Mutating a minibinder against a pyridoxamine 5'-phosphate oxidase family protein

The target was a pyridoxamine 5'-phosphate oxidase family protein from Eubacteriales.

Target sequence: MRRAELALPSEECRAVLKRGDYGTIAMLGADGAPYAVPVNYYYHEQENALFFHCAEEGEKLDALRHCDRVCFTVVEQYQTVPEKLTSHFQCVIVKGKVSLITDHAQRARRLEELCLRFCSKALTKEQIRDKAQGGAGKTMVVQIEVLELTGKGKRT

Starting binder: MKNLSEEEIERRFEEALEELRRLKAEGDPNDIFGLSQFRVLAEAIELLKRMKKLNPRRYRKLKKEFEKIVKPVVDVAFEFFLGAQDDF

The two are predicted to dock like this:
């Protein structure tokens, strides 16, 4: 990296993943072309893995079945303060390995965790558990195992 | 933070319920992750909490109204959430 002072420490890279609401998953398409889309995700810190949901068929799954290696990026923007500061970004790059979760109980557990991350102000834990059980029968859950995590940012 | 009057809380609550009905029927084209209905639900719940502290009788009236719509709204909101990450 030409700007080594911009490299984020490992702990800050994990913090960016924990704070993030969505990132971009880049995949090798079945036709050999890159395919990249934003996904809403959550980061499971103890497992060092990300999880997201998608349809049980479509271009994402075609790509992931073709190649289980992905690049996942999260960009976090900061506002400038009144003191002539420019906008600053923090971003992380995950190089990962994908697993498609086919077990109903595992899907339900991961959907529940995803909903706790994003829906807990609107739904009770019982409602979330109930809806995650129903969702597990009709949506895919994708695990991204973090193989390498690097980050870049400008902070004061 | 500003303290809201009972009248303002009720007005914003009724607006939130109307928005929930609209989102259930039409969705939100700017909602790429399917979270808009959960955001408005959370707002309605927060307004109920504030009314509970100020006027329990008015709270019970609003809560009763909320309970009529909350289950079908939650069902549809979750379907939008699951479907938001379908491929194009």
């Amino acid at each position: 990296m030409r700007r080594a002072e911009l490299a984020l420490p490992s702990e800050e890279c994990r913090a960016v993943l924990k704070r993030g609401d969505y990132g971009t998953i880049a995949m090798l398409g079945a036709d050999g072309a890159p395919y990249a889309v934003p996904v809403n995700y959550y980061y499971h810190e103890q497992e060092n893995a990300l999880f997201f949901h998608c349809a049980e068929e479509g271009e994402k799954l075609d790509a992931l079945r073709h190649c289980d290696r992905v690049c996942f990026t999260v960009v976090e923007q900061y506002q400038t303060v009144p003191e002539k500061l420019t906008s600053h970004f923090q971003c992380v790059i995950v190089k990962g390995k994908v697993s498609l979760i086919t077990d109903h109980a595992q899907r339900a557990r991961r959907l529940e965790e995803l909903c706790l991350r994003f829906c807990s102000k609107a739904l009770t834990k019982e409602q979330i558990r109930d809806k995650a059980q129903g969702g597990a029968g009709k949506t895919m859950v994708v695990q991204i195992e973090v193989l390498e995590l690097t980050g870049k940012g400008k902070r004061t | 933070m500003k303290n809201l009057s009972e009248e303002e809380i009720e007005r914003r609550f009724e607006e939130a319920l109307e928005e929930l009905r609209r989102l259930k029927a039409e969705g939100d084209p700017n909602d790429i992750f399917g979270l808009s209905q959960f955001r408005v639900l959370a707002e309605a719940i927060e307004l109920l909490k504030r009314m509970k502290k100020l006027n329990p009788r008015r709270y019970r009236k609003l809560k009763k109204e909320f309970e009529k719509i909350v289950k079908p709204v939650v069902d549809v909101a979750f379907e939008f959430f699951l479907g938001a990450q379908d491929d194009f």

Every structure and every verdict on binding here came from computation, not from experiment.

For the Lys71→Glu mutant, the interface with the target was predicted to bind about as well as that of the starting binder. Position 71 lay in the binder's third helix, where neither side chain made steady contact with the target. The charge reversal probably mattered little because it had no partner to attract or repel. The starting binder remained the parent sequence.

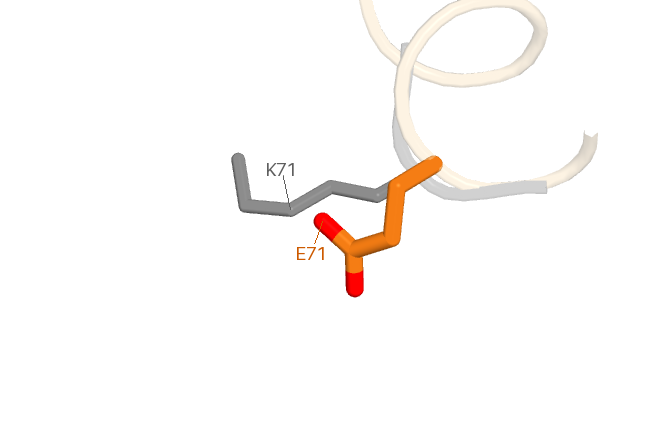
Lys71→Glu, with no target residue near enough to draw; close-ups show the old side chain in gray, the new one in orange and target residues in blue. Only one of the repeated predictions is pictured each time, with dashes for its possible hydrogen bonds; only those that persist from model to model count as bonds in the text.

My guess from the prediction was that Phe38→Leu + Asp86→Glu weakened binding. In the parent sequence, Phe38 of the second helix lay against the target's Cys119, Ala122 and Leu123, while Asp86 in the C-terminal tail touched the target's Ala55. The mutant could not be placed reliably on the target. Leucine may have covered the nonpolar patch less well than a flat ring, or the longer acid may have fitted poorly. Neither mutation was kept.

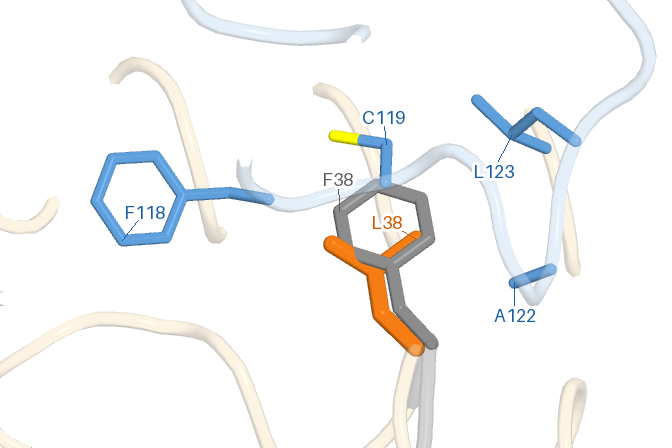
Phe38→Leu beside target residues Phe118, Cys119, Ala122 and Leu123.

Phe81→Glu + Leu82→Phe + Gln85→Met seemed to diminish predicted affinity sharply. Phe81 and Leu82, late in the third helix, had rested on the target, the former on His53 and Leu114 and the latter on Thr139. Gln85 in the tail had hydrogen-bonded to the target backbone at Asn40 and His53. No trustworthy pose emerged. A charge in place of a nonpolar ring and a methionine unable to replace the amide's bonds were both plausible causes, and all three mutations were dropped.

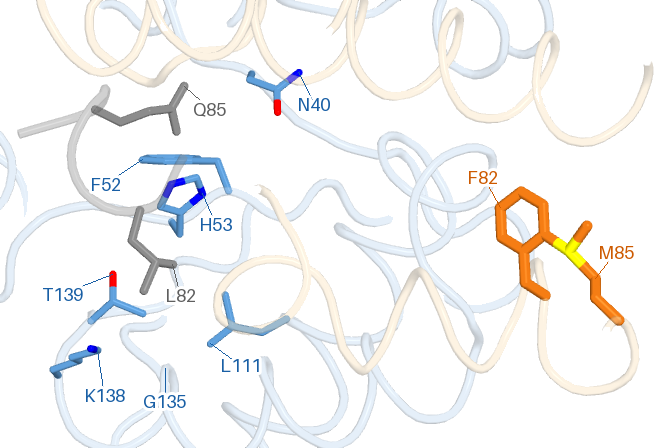
Gln85→Met and Leu82→Phe, laid onto the parent sequence's pose, with target residues including Asn40, His53, Leu111 and Thr139.

Phe38→Met left the design a much weaker binder in the model, with an uncertain position on the target. This single mutation showed that position 38 was sensitive by itself. Methionine is hydrophobic but narrow and flexible, so I inferred that the patch around the target's Cys119 preferred a broad, rigid ring. Phe38 stayed.

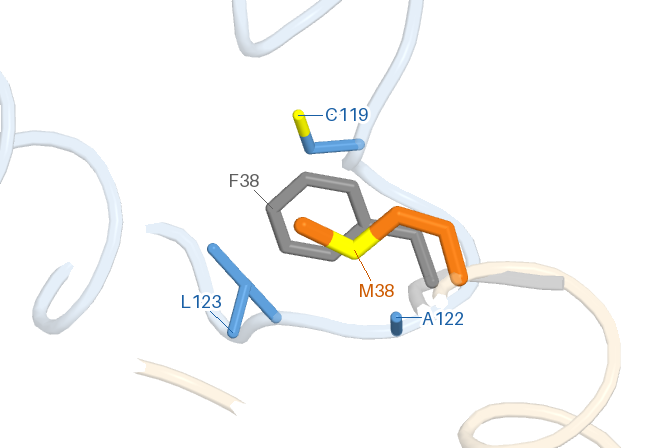
Phe38→Met with target residues Cys119, Ala122 and Leu123.

For the Ala42→Val + Phe81→Asp + Asp86→Phe mutant, the computed interface bound far worse, and no dependable pose was found. Ala42 in the second helix had sat against the target's Lys121 and Ala122, where a branched side chain might have been crowded. Aspartate at 81 brought a charge to the site beside the target's Leu114, and phenylalanine at 86 added bulk to the polar tail. The effects could not be separated, and the parent sequence was retained.

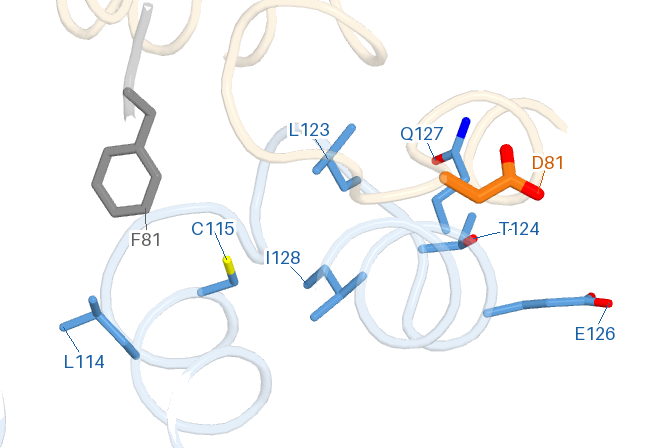
Phe81→Asp, laid onto the parent sequence's pose, with target residues including Leu114, Cys115, Leu123 and Ile128.

My reading of the model was that Phe81→His greatly weakened binding. The packing on the target's His53 and Leu114 gave way to an unresolved binding mode. Histidine is still aromatic, but smaller and more polar than phenylalanine. Together with the two acidic substitutions, this suggested that position 81 needed a large nonpolar surface. The mutation was discarded.

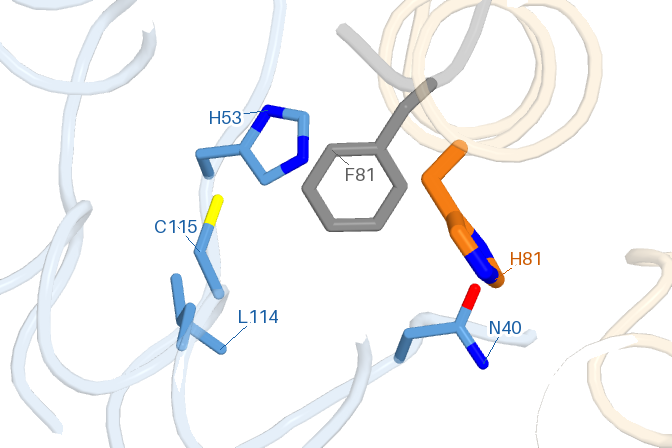
Phe81→His with target residues Asn40, His53, Leu114 and Cys115.

Phe38→Val appeared to cut predicted affinity severely, and the model again failed to settle on a pose. Valine was probably too short to span the target's Cys119, Ala122 and Leu123. Leucine, methionine and valine had now all appeared in poorer designs, so hydrophobicity alone did not seem sufficient here. The parent sequence was unchanged.

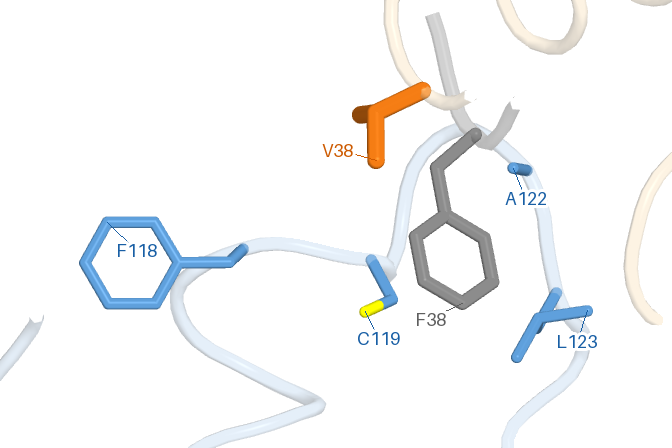
Phe38→Val, laid onto the parent sequence's pose, with target residues Phe118, Cys119, Ala122 and Leu123.

Phe81→Trp + Leu82→Trp made the design a stronger binder by prediction. Trp81 kept its backbone hydrogen bond to the target's His53, added a hydrogen bond to Asn40, and spread across Leu114, Cys115, Phe118 and Cys119. Whereas Leu82 had reached only the target's Thr139, Trp82 lay against His53, Leu111, Leu114, Cys115 and Gly135 and hydrogen-bonded to the backbone of Lys131. The target's Leu123 also changed binder partners, from Phe38 to Phe78.

The indoles apparently filled room between the target's strands and helices, offering broad nonpolar faces with a hydrogen-bond donor at the edge. Neither was tested alone, so the credit belonged to the pair. This mutant became the parent sequence.

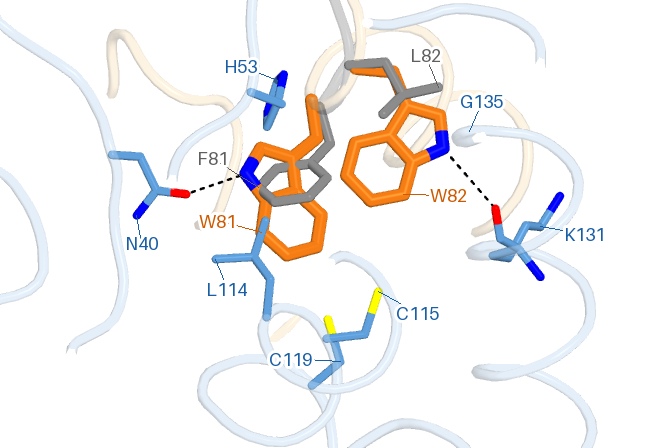
Phe81→Trp and Leu82→Trp among target residues Asn40, His53, Leu114, Cys115, Cys119, Lys131 and Gly135.

For the Asp75→Ala mutant, the modelled interface bound far worse. Asp75 in the third helix had formed a salt bridge with the target's Lys131, and alanine made no lasting contact. Farther along the helix, Trp81 lost its backbone bond to the target's His53, and Trp82 lost touch with the target's Leu114. A new contact between the binder's Ile32 and the target's Pro38 did not compensate. The salt bridge may have helped to seat the whole helix, and Asp75 was kept.

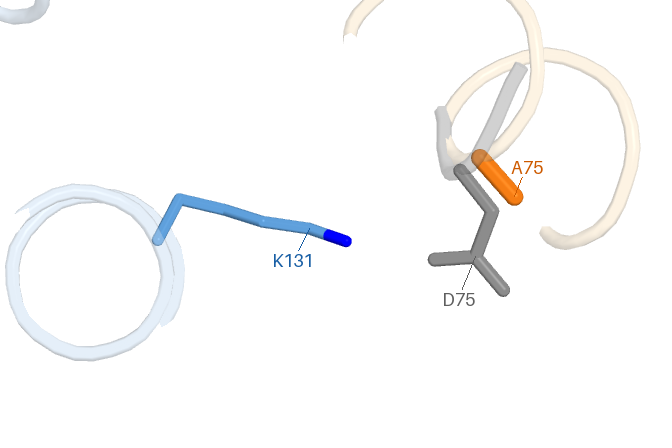
Asp75→Ala with target residue Lys131.

I gathered from the prediction that Gln85→Asn strengthened binding. The shorter amide preserved the hydrogen bonds to the target backbone at Asn40 and His53, the bond from its own backbone to Lys60, and the packing on Val39, Asn40 and His53. It also reached the target's Cys54. Trp82 gained a backbone hydrogen bond to the target's His53, although Asp86 stopped packing on the target's Ala55. Removing a methylene probably let the binder sit closer to the strands with the same polar chemistry. Asn85 joined the parent sequence.

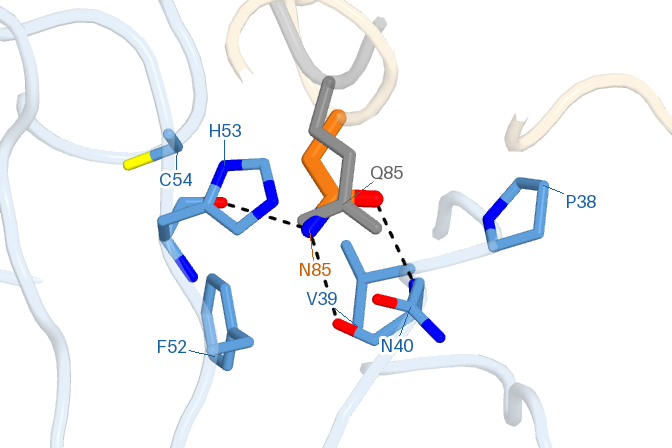
Gln85→Asn with target residues Pro38, Val39, Asn40, Phe52, His53 and Cys54.

Phe33→Met + Ala42→Val + Asp87→Glu seemed to lower computed affinity greatly, leaving no credible pose. Phe33, in the loop before the second helix, had covered the target's Tyr22, Pro38, Val39 and Asn40, and Ala42 had touched the target's Lys121. Asp87 had made a salt bridge with the target's Lys60 and hydrogen bonds to Tyr35 and the backbone of Glu59 and Lys60. Losing the ring, crowding the helix or lengthening a well-fitted acid could each have been responsible. None was carried forward.

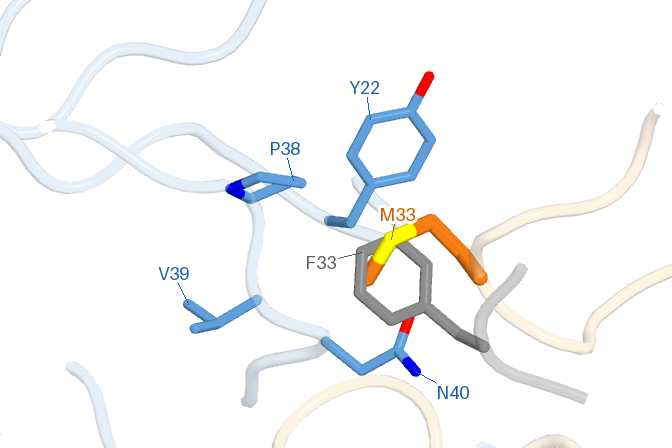
Phe33→Met with target residues Tyr22, Pro38, Val39 and Asn40.

Ile45→Met + Ala84→Glu + Asn85→Asp left the design a far weaker predicted binder. Met45 in the second helix met the target's Ala122 as isoleucine had. Position 84, at the end of the third helix, only grazed the target before and after. The clearest change was at 85, where aspartate held none of asparagine's contacts. The tail also shifted, and Asp87 lost its bond to the target's Tyr35.

A carboxylate cannot donate hydrogen bonds to backbone carbonyls as an amide can, which made Asp85 my main suspect, although it was not tested alone. The parent sequence stood.

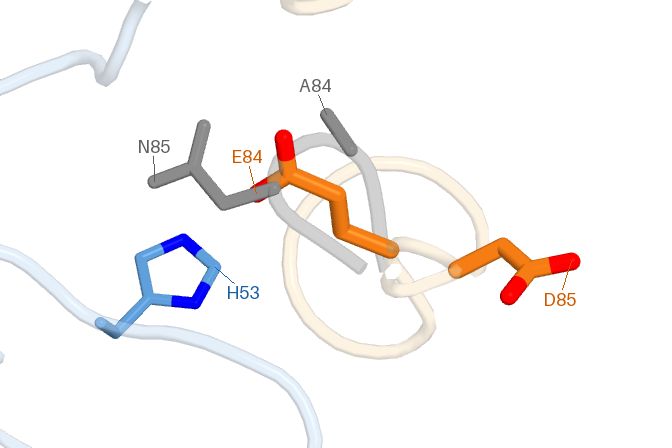
Asn85→Asp and Ala84→Glu near target residue His53, with the old binder laid onto the new pose.

For the Phe88→Leu mutant, predicted binding was essentially unchanged. The binder's last residue had lain on the target's Val37 and Pro38. Leucine made no steady contact, while Asp86 regained its packing on the target's Ala55. The terminal ring apparently contributed little, or its loss was offset. Phe88 remained in the parent sequence.

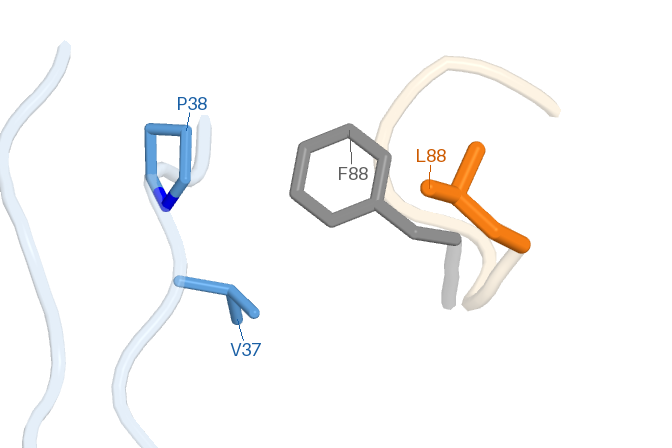
Phe88→Leu with target residues Val37 and Pro38.

My impression from the calculation was that Arg12→Glu + Ile45→Val + Pro72→Ser strengthened binding. Position 12 in the first helix and position 72 in the third had no steady target contact before or after. Val45 only brushed the target's Lys121 and Ala122, whereas isoleucine had packed on Ala122. These contacts did not explain the gain. Removing a proline may have relaxed the third helix, but that was speculation. All three mutations entered the parent sequence.

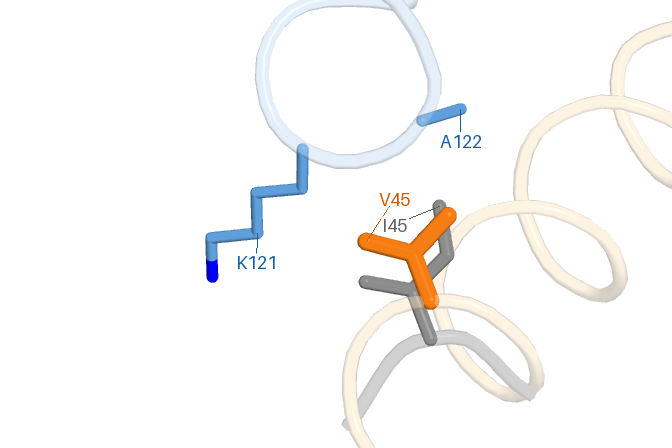
Ile45→Val with target residues Lys121 and Ala122.

Phe78→Gln appeared to reduce modelled affinity drastically, and the binder's placement became uncertain. Phe78 sat in the third helix between Asp75 and the tryptophans, against the target's Cys115, Leu123 and Lys131. A flexible polar amide was probably a poor cover for that largely nonpolar surface. The mutation was rejected.

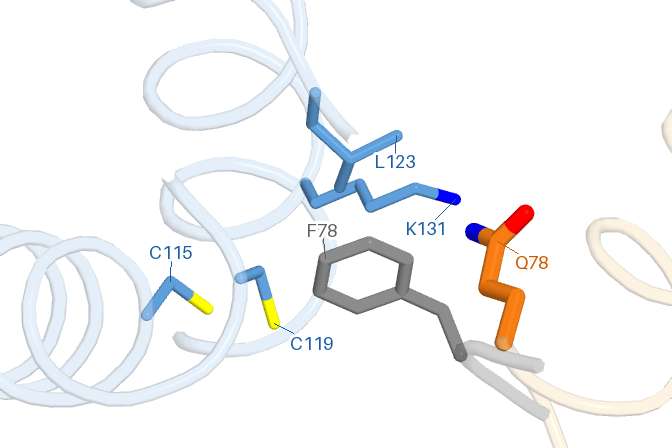
Phe78→Gln with target residues Cys115, Cys119, Leu123 and Lys131.

The best design overall carried Arg12→Glu + Ile45→Val + Pro72→Ser + Phe81→Trp + Leu82→Trp + Gln85→Asn. It was predicted to bind far better than the starting binder, with a confidently modelled interface.

Final binder: MKNLSEEEIEREFEEALEELRRLKAEGDPNDIFGLSQFRVLAEAVELLKRMKKLNPRRYRKLKKEFEKIVKSVVDVAFEFWWGANDDF

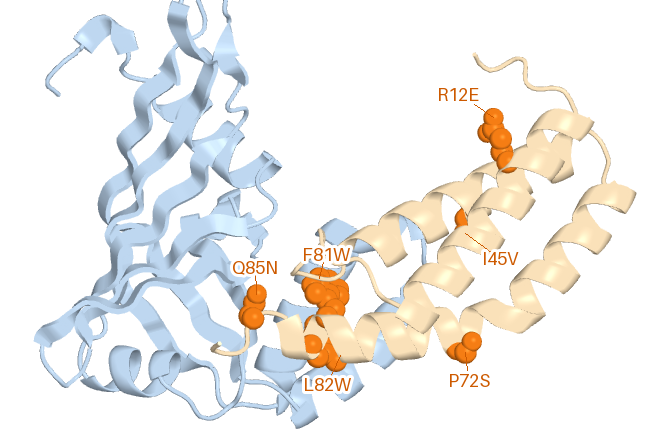
The whole final complex, with the target in pale blue, the binder in pale orange and side chains that differ from the start as orange spheres.

For this target, the predictions favored large aromatic side chains on the nonpolar surface running from its Leu111 to Leu123: phenylalanine at binder positions 38 and 78, and tryptophan at 81 and 82 as a pair. They also favored an acid at 75 facing the target's Lys131, and a short neutral amide at 85 bonding to the target backbone at Asn40 and His53. The binder's Phe33, Ala42 and Asp87 looked worth keeping, though they were changed only in combination, while positions 71 and 88 tolerated the substitutions tried. The changes to avoid, according to the models, were aliphatic replacements at 38, smaller polar or charged residues at 78 and 81, loss of the acid at 75 and, less certainly, loss of the amide at 85.